Biochemist: The target is the phosphate ABC transporter substrate-binding protein (PhoT family) from Roseateles.

Target sequence: MRRRPLLLLLPALLALARESQAKDGELFVVVHSANPLRSISKKELIALYTGRSRQFPDGSLAEPLDQPRDSLLREAFYANLTGMDLAQINSYWARLLFTGRVQAPQALADDAALLAELKRNRRAIAYLSREPGEGDLRVLMILGRSS

Starting minibinder: SLILIVIEKLLKLKVIAKELAKILEKMENTTKKLQKLEKENPDDPEVKKYKKELEEDFKEYEEKDKIYQEIKKEYDKYKKKLQ

Folding the sequences together gives this model.
């Protein structure tokens, strides 16, 4: 019984540390290098990730990709973009999905899955925890720490 | 102890957050199926089925989110006392 509180303490301390660290990291907004888009404003990015637009600024179809729904990276991304925490953005999407009028950004399992989709799909846009080292991807924007 | 209370609430929040994420993912998939079906065959009886699924899932989401928010308020309160 006494070892149960100690076992719970370590995972909880790790979670608390990860919560702080995720808010301090940089996020790299990335598209395929063949995508003609060279830059994107924060306002335009918000529109894509909240479902207000399905188009890049040039009018072409955009496919926004997301980190897992419960990830710290996703929380940091939306906090920087909208000021919403994880619960707020999830509640926002639950209400919109209930109406049946919009689709949420497609969640993928991790950075490796996002990189693979970015390489395959010229319309995809994603945010990553590390700068991609590959020449077939382009960084459009670097988002700083949480607000 | 305050530390054990904070840990307990954090673990509960993590569990509920995963449940909420799972419901949200299910709703996303149902909405995709509904939108495709309404475009292709709006009179298909499965249109009503998918709409009912969304209503039930959203109701479950709201119920669990309420519990999440109550625990979150307590968690934030006790976490502040540690700092």
């Amino acid at each position: 019984m006494r070892r149960r509180p100690l076992l719970l303490l370590l995972p909880a301390l790790l979670a608390l540390a990860r919560e702080s660290q995720a808010k301090d990291g940089e996020l790299f907004v990335v598209v395929h290098s063949a995508n003609p888009l060279r830059s994107i404003s924060k306002k335009e990015l918000i529109a894509l990730y909240t479902g207000r637009s399905r188009q890049f600024p040039d009018g072409s179809l955009a496919e926004p990709l997301d980190q897992p729904r419960d990830s710290l990276l996703r929380e940091a991304f939306y906090a920087n973009l909208t000021g919403m925490d994880l619960a707020q953005i999830n509640s926002y999407w639950a209400r919109l999905l209930f109406t049946g009028r919009v689709q949420a950004p497609q969640a993928l399992a991790d950075d490796a899955a996002l990189l693979a989709e970015l390489k395959r799909n010229r319309r995809a846009i994603a945010y990553l925890s590390r700068e991609p080292g590959e020449g077939d991807l382009r960084v459009l924007m670097i988002l700083g720490r949480s607000s | 102890s305050l530390i054990l209370i904070v840990i307990e609430k954090l673990l509960k929040l993590k569990v509920i957050a995963k449940e909420l994420a799972k419901i949200l993912e299910k709703m996303e998939n149902t909405t995709k199926k509904l939108q495709k079906l309404e475009k292709e065959n709006p009179d298909d009886p499965e249109v009503k089925k998918y709409k009912k699924e969304l209503e039930e899932d959203f109701k479950e989401y709201e119920e669990k989110d309420k519990i999440y928010q109550e625990i979150k308020k307590e968690y934030d309160k006790y976490k502040k006392k540690l700092q």

Structural biologist: All structures and outcomes here are computed predictions, not measurements.

Biochemist: Binder Glu28, in helix 1, forms a salt bridge with target Arg69 and touches Leu97 and Ala104. Is the Glu28 to Phe mutant predicted to bind more strongly?

Structural biologist: Yes, far more strongly, and it becomes the baseline. The ring lies against target Leu97, Ala104 and Gln106, while binder Glu25 takes over the salt bridge and binder Lys18 pairs with target Asp70. An uncharged side chain probably suits this partly nonpolar patch better.

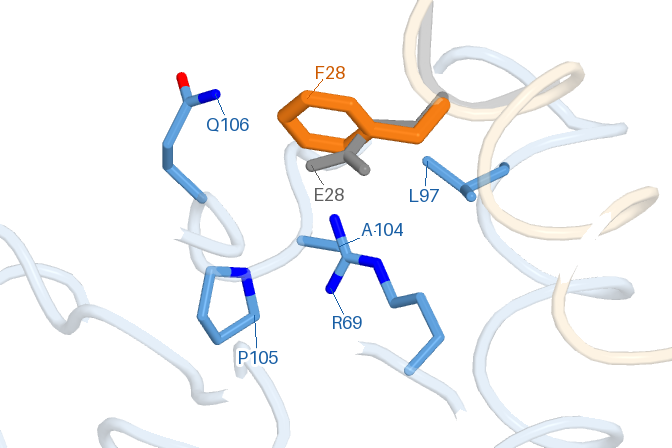
Glu28 to Phe, with the old side chain gray, the new one orange, and target residues including Arg69, Leu97 and Ala104 blue. The close-ups each come from a single predicted structure, whose polar contacts are dashed; a bond that most other predictions lack is treated as absent in the text.

Biochemist: Binder Leu4 grazes target Leu9, while binder Thr31 and Lys32 hydrogen-bond to the target's Leu97 backbone and Gln106, respectively. How is binding affected by Leu4 to Met, Thr31 to Val and Lys32 to Ala?

Structural biologist: Very negatively, in the prediction. Val31 still touches target Leu97, but Met4 and Ala32 have no steady partners. Losing both hydrogen bonds may matter, though no single replacement can be blamed.

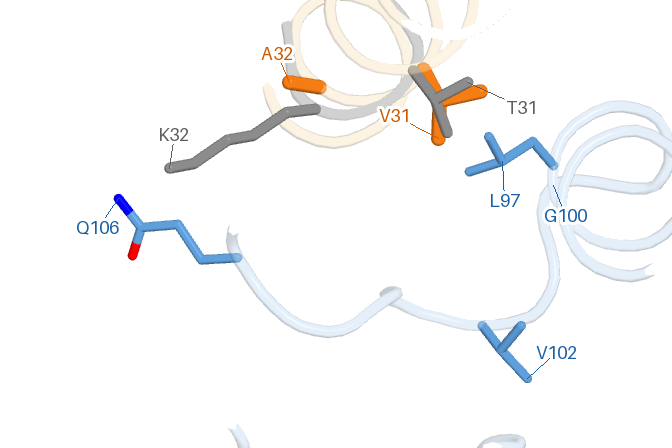
Thr31 to Val and Lys32 to Ala, with target Leu97 and Gln106.

Biochemist: Binder Leu10 touches target Leu16. In helix 2, binder Tyr61 hydrogen-bonds to the target backbone at Asn90 and Ser91, and binder Gln69 brushes target Ala87. Up, down or flat: where does binding go with Leu10 to His, Tyr61 to Phe and Gln69 to His?

Structural biologist: Up, as modelled, giving a new baseline. Neither histidine makes steady contact here, while Phe61 retains the packing against target Asn90, Ser91 and Ala94. The hydroxyl seems dispensable, but the contacts don't establish what drives the gain.

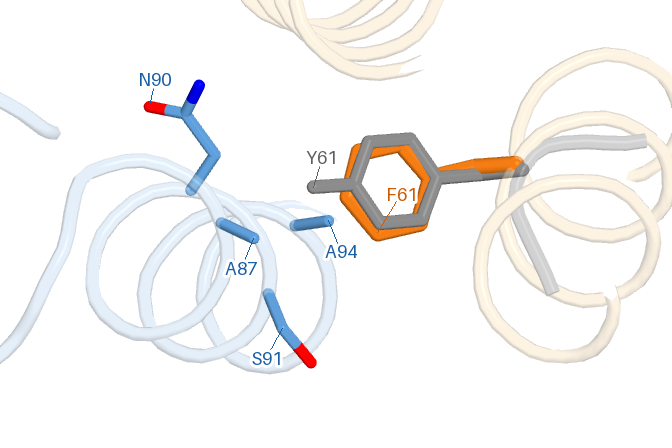
Tyr61 to Phe, with target Asn90, Ser91 and Ala94.

Biochemist: Binder Glu25 pairs with target Arg69. Does Glu25 to Tyr leave binding intact?

Structural biologist: No, it severely impairs predicted binding. Tyrosine finds no lasting contact, and the arginine probably needs the negative charge that is lost.

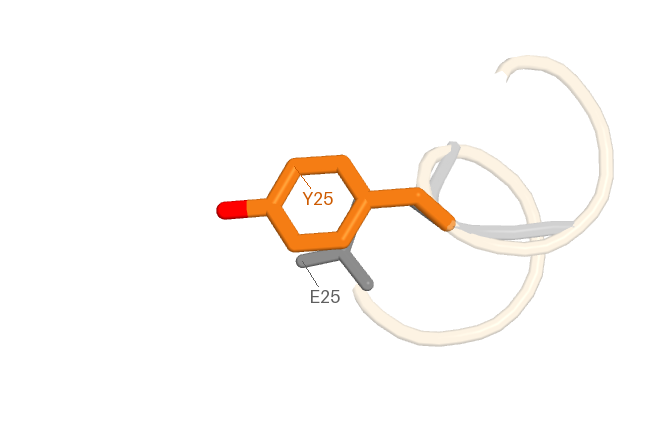
Glu25 to Tyr, with no target residue close enough to draw.

Biochemist: Besides that Glu25 bridge, binder Gln35 skims target Gln103. With Glu25 to Val and Gln35 to Gly, does the mutant bind less or more avidly than the baseline?

Structural biologist: Far less avidly, by prediction. Valine touches target Arg69 but cannot pair with its charge, again implicating the bridge. Gly35 has no steady contact and may also loosen the helix.

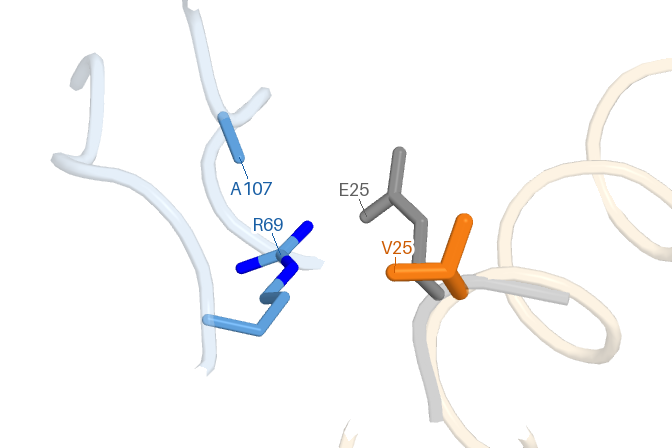
Glu25 to Val, with target Arg69 and Ala107.

Biochemist: Binder Leu4 has no steady target contact in this baseline. What's the verdict on Leu4 to Met alone?

Structural biologist: Neutral, with predicted binding about the same. Methionine finds no partner either, which probably explains it, and the baseline stays.

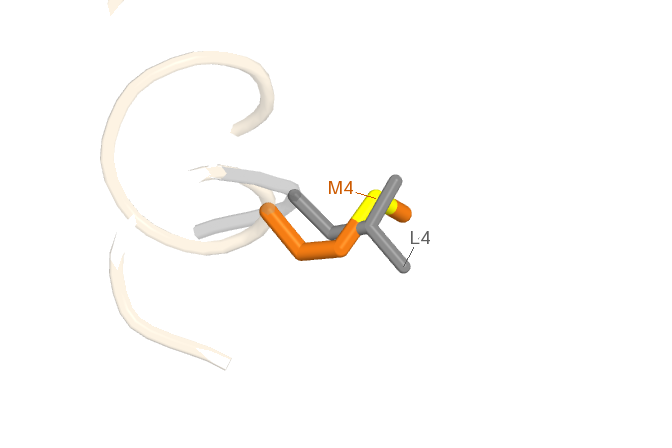
Leu4 to Met, with no target residue near enough to show.

Biochemist: Binder Phe28 and Thr31 both touch target Leu97, and binder Phe58 rests against target Ala94, Arg95 and Phe98. Is a mutant with Phe28 to Gln, Thr31 to Val and Phe58 to Leu predicted to bind more strongly?

Structural biologist: No, it appears comparable and isn't kept. Gln28 hydrogen-bonds to the target's Ala104 backbone, Val31 touches target Leu97 and Gly100, and Leu58 keeps the old ring's partners. Gains and losses may cancel.

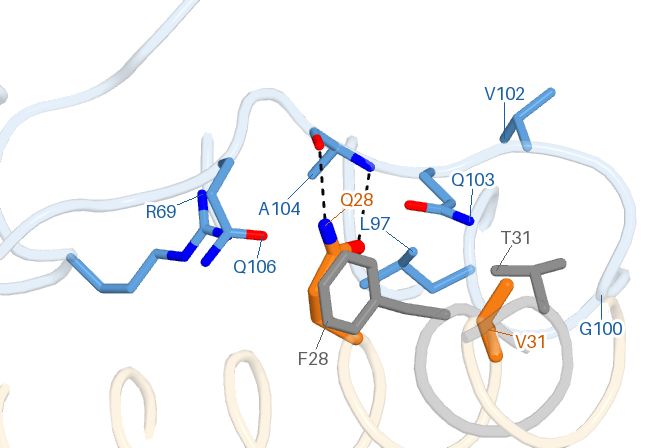
Phe28 to Gln and Thr31 to Val, with target Leu97, Gly100 and Ala104.

Biochemist: Binder Lys12, in helix 1, lacks a steady target partner. How is binding affected by Lys12 to Glu?

Structural biologist: It isn't, really, in the prediction. Glu12 also stays unengaged, so the charge here probably matters little. The baseline keeps lysine.

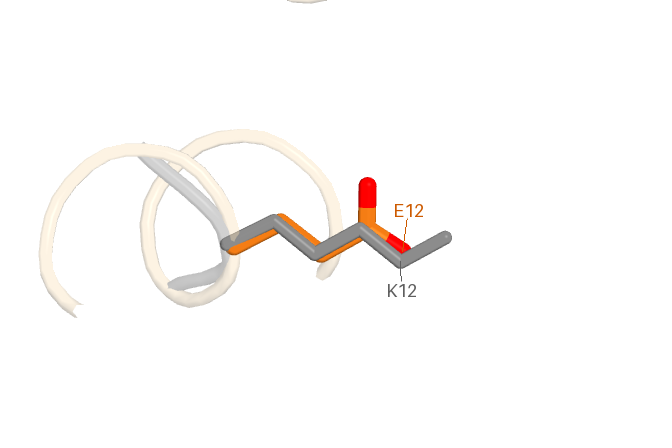
Lys12 to Glu, with no target residue within drawing range.

Biochemist: Binder Phe58 contacts target Ala94, Arg95 and Phe98. Up, down or flat for Phe58 to Leu alone?

Structural biologist: Predicted binding goes down. Leucine reaches the same residues, but the broader aromatic ring probably covers them better.

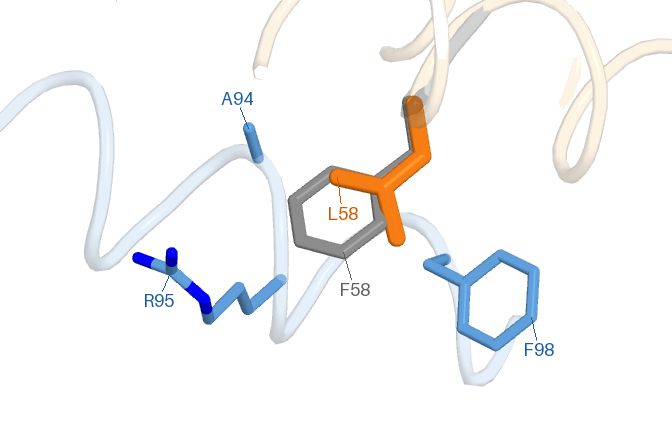
Phe58 to Leu, with target Ala94, Arg95 and Phe98.

Biochemist: Binder Glu56 has no steady target contact. Does Glu56 to Asp, combined with Phe58 to Leu on that same patch, leave binding intact?

Structural biologist: No, it impairs modelled binding. Asp56 stays unengaged and Leu58 keeps the same neighbours, so the missing ring is again the likely cause.

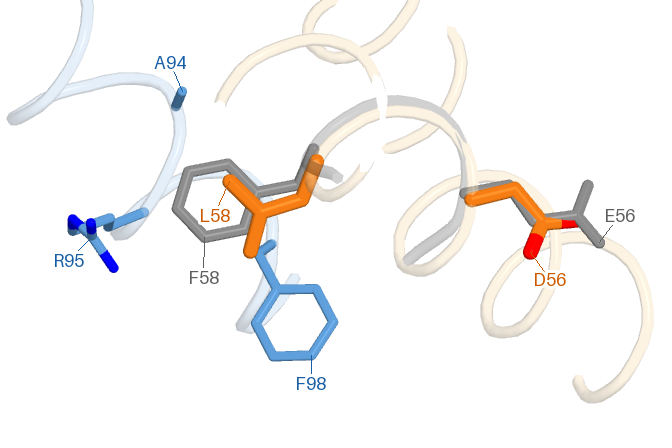
Glu56 to Asp and Phe58 to Leu, with target Ala94, Arg95 and Phe98.

Biochemist: Binder Leu24 nestles against target Asn90, Trp93 and Ala94, beside binder Glu25's bridge to target Arg69. Does the mutant with Leu24 to Met and Glu25 to Trp bind less or more avidly?

Structural biologist: Far less avidly, as computed. Its placement is too uncertain to describe contacts. Losing the acidic side chain is a plausible cause, though methionine may contribute.

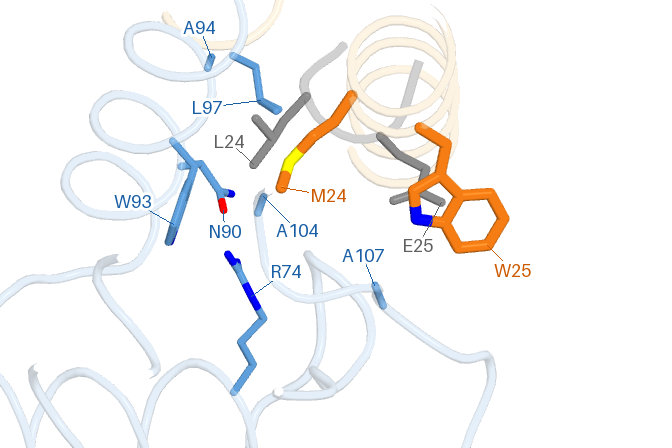
Leu24 to Met and Glu25 to Trp, with target Asn90, Trp93 and Ala94.

Biochemist: What's the verdict on Leu24 to Gln alone, at that site by target Trp93?

Structural biologist: Unfavourable, with much weaker predicted binding. Gln24 touches target Arg69 and Asn90 but leaves Trp93 and Ala94. A polar amide probably matches that nonpolar surface poorly.

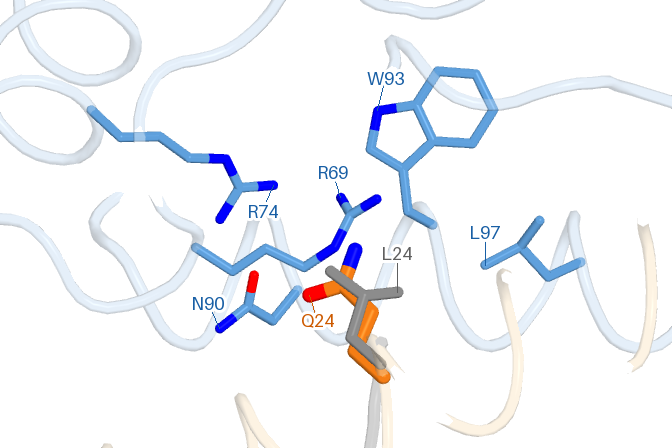
Leu24 to Gln, with target Arg69, Asn90 and Trp93.

Biochemist: Binder Phe28 lies against target Leu97, Ala104 and Gln106, while binder Leu37 has no steady partner. Are Phe28 to Glu and Leu37 to Val predicted to strengthen binding?

Structural biologist: No, it appears far weaker. Val37 stays unengaged, and Glu28 reclaims target Arg69 while binder Glu25 loses its bridge. The two acids may compete for one arginine.

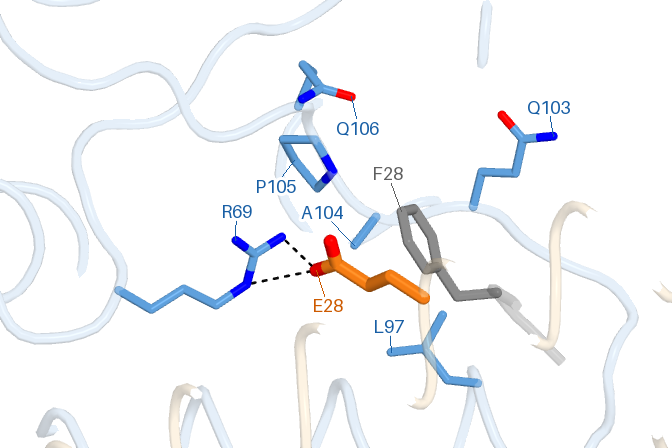
Phe28 to Glu, with target Arg69, Leu97 and Ala104.

Biochemist: Binder Lys77 and Lys79 have no steady target contacts, unlike Phe58 on the target's Phe98 patch. How is binding affected by Phe58 to Leu, Lys77 to Tyr and Lys79 to Val?

Structural biologist: Very negatively, according to the prediction. Leu58 keeps its partners, and Tyr77 and Val79 gain none. The contacts don't clearly explain why this fares worse than Phe58 to Leu alone.

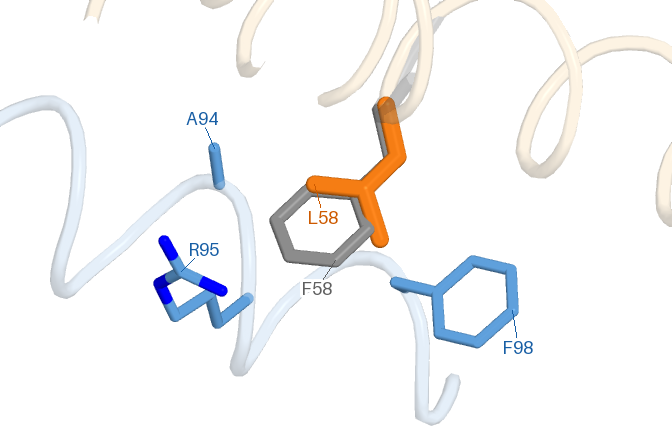
Phe58 to Leu, beside target Ala94, Arg95 and Phe98.

Biochemist: In helix 1, binder Ala17 makes no steady contact, and Thr31 touches target Leu97. Up, down or flat for Ala17 to Met with Thr31 to Val?

Structural biologist: Up, in the prediction, and both join the baseline. Met17 reaches target Leu86 and Ala87, while Val31 stays against target Leu97. The added hydrophobic contact plausibly helps, although neither replacement is tested alone.

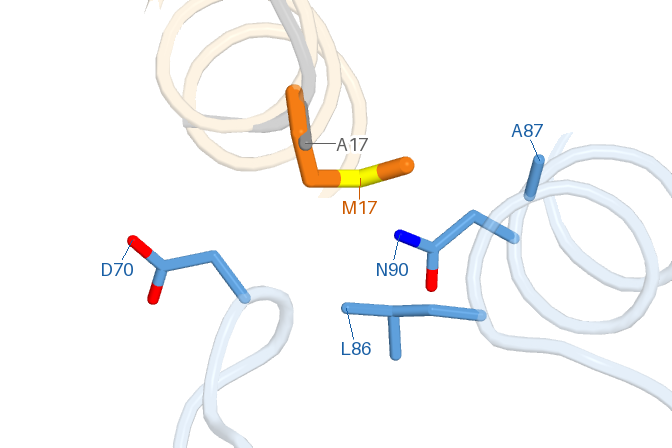
Ala17 to Met, with target Leu86 and Ala87.

Biochemist: Binder Leu24 now touches target Arg69, Asn90, Trp93 and Ala94. Binder Phe28 meets target Ala104 and Gln106, and binder Tyr68 meets target Ala87. Do Leu24 to Tyr, Phe28 to Tyr and Tyr68 to Ser leave binding intact?

Structural biologist: No, they greatly impair predicted binding. Both new tyrosines reach target Leu97, but Ser68 disengages, and binder Met27 loses target Leu97 and Phe98. Bulk at position 24 may displace that methionine, though the effects aren't separated.

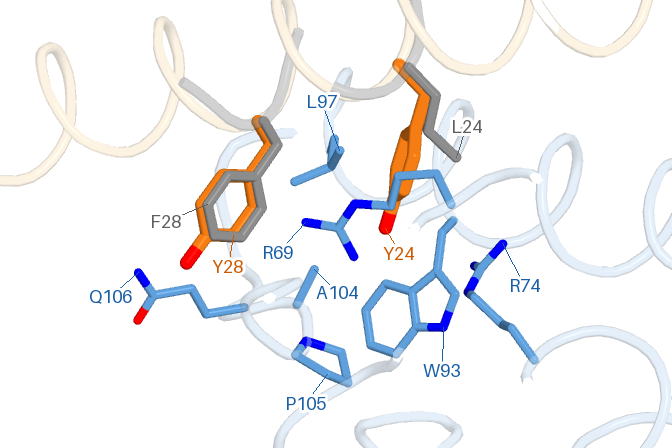
Leu24 to Tyr and Phe28 to Tyr, with target Trp93, Leu97 and Ala104.

Biochemist: Binder Lys14 grazes target Ala15 and Glu19, binder Leu24 sits by target Trp93, and binder Glu55 touches target Phe98. With Lys14 to Leu, Leu24 to Tyr and Glu55 to Gln, is binding less or more avid?

Structural biologist: Much less avid, as modelled. Leu14 has no steady partner, and Gln55 still touches target Phe98. Tyr24 again reaches target Leu97 as binder Met27 loses the same contacts, which supports the crowding idea.

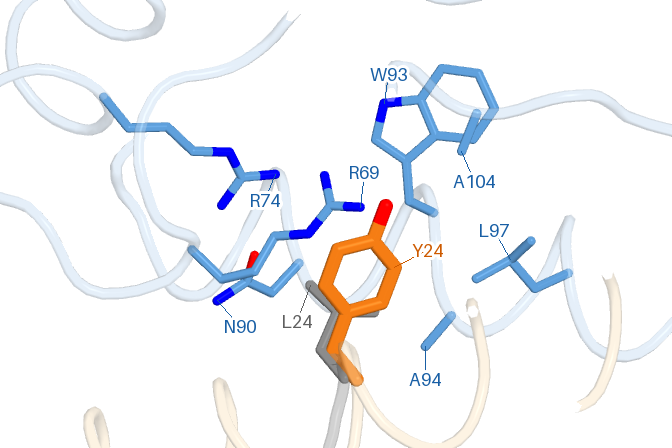
Leu24 to Tyr, with target Trp93, Ala94 and Leu97.

Biochemist: Binder Lys18 pairs with target Asp70, and binder Phe61 covers target Asn90, Ser91 and Ala94. What's the verdict on Lys18 to Pro with Phe61 to Ile?

Structural biologist: Unfavourable, with weaker predicted binding. The salt bridge disappears, and Ile61 retains only target Ala94. Either loss could matter, and proline may also distort helix 1.

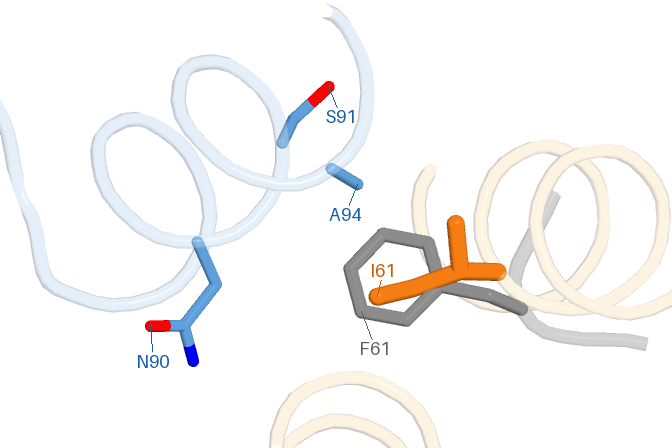
Phe61 to Ile, with target Asn90, Ser91 and Ala94.

Biochemist: Binder Leu54, in helix 2, leans on target Phe98. Is the Leu54 to Ile mutant predicted to bind more strongly?

Structural biologist: No, it appears comparable, so leucine stays. Isoleucine touches the same ring, probably offering a similar nonpolar surface.

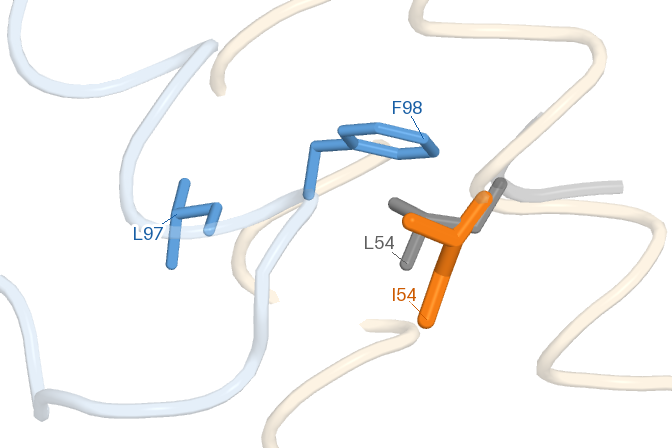
Leu54 to Ile, with target Leu97 and Phe98.

Biochemist: Which design is best overall?

Structural biologist: The one carrying Leu10 to His, Ala17 to Met, Glu28 to Phe, Thr31 to Val, Tyr61 to Phe and Gln69 to His. It is predicted to bind far better than the start, with a confidently modelled interface.

Final sequence: SLILIVIEKHLKLKVIMKELAKILEKMFNTVKKLQKLEKENPDDPEVKKYKKELEEDFKEFEEKDKIYHEIKKEYDKYKKKLQ

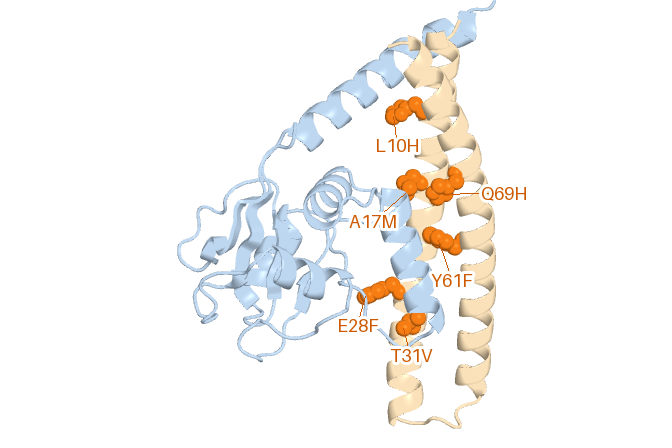
The final complex, with the target pale blue, the binder pale orange and the changed side chains as orange spheres.

Biochemist: What does this target want from a binder?

Structural biologist: The predictions favor nonpolar packing along the target helix from Leu86 to Phe98. On the binder, that means leucine at 24, methionine at 27 and phenylalanine at 58, with leucine or isoleucine at 54. Methionine at 17 and phenylalanine at 61 also look useful, though their evidence comes from combined replacements.

Against the target's loops, they favor an uncharged residue such as phenylalanine at binder position 28, binder Glu25 paired with target Arg69, and probably binder Lys18 paired with target Asp70. They argue against removing the binder's acid at 25, placing one at 28, shrinking Phe58 to leucine, or putting a polar or, probably, bulky aromatic side chain at 24.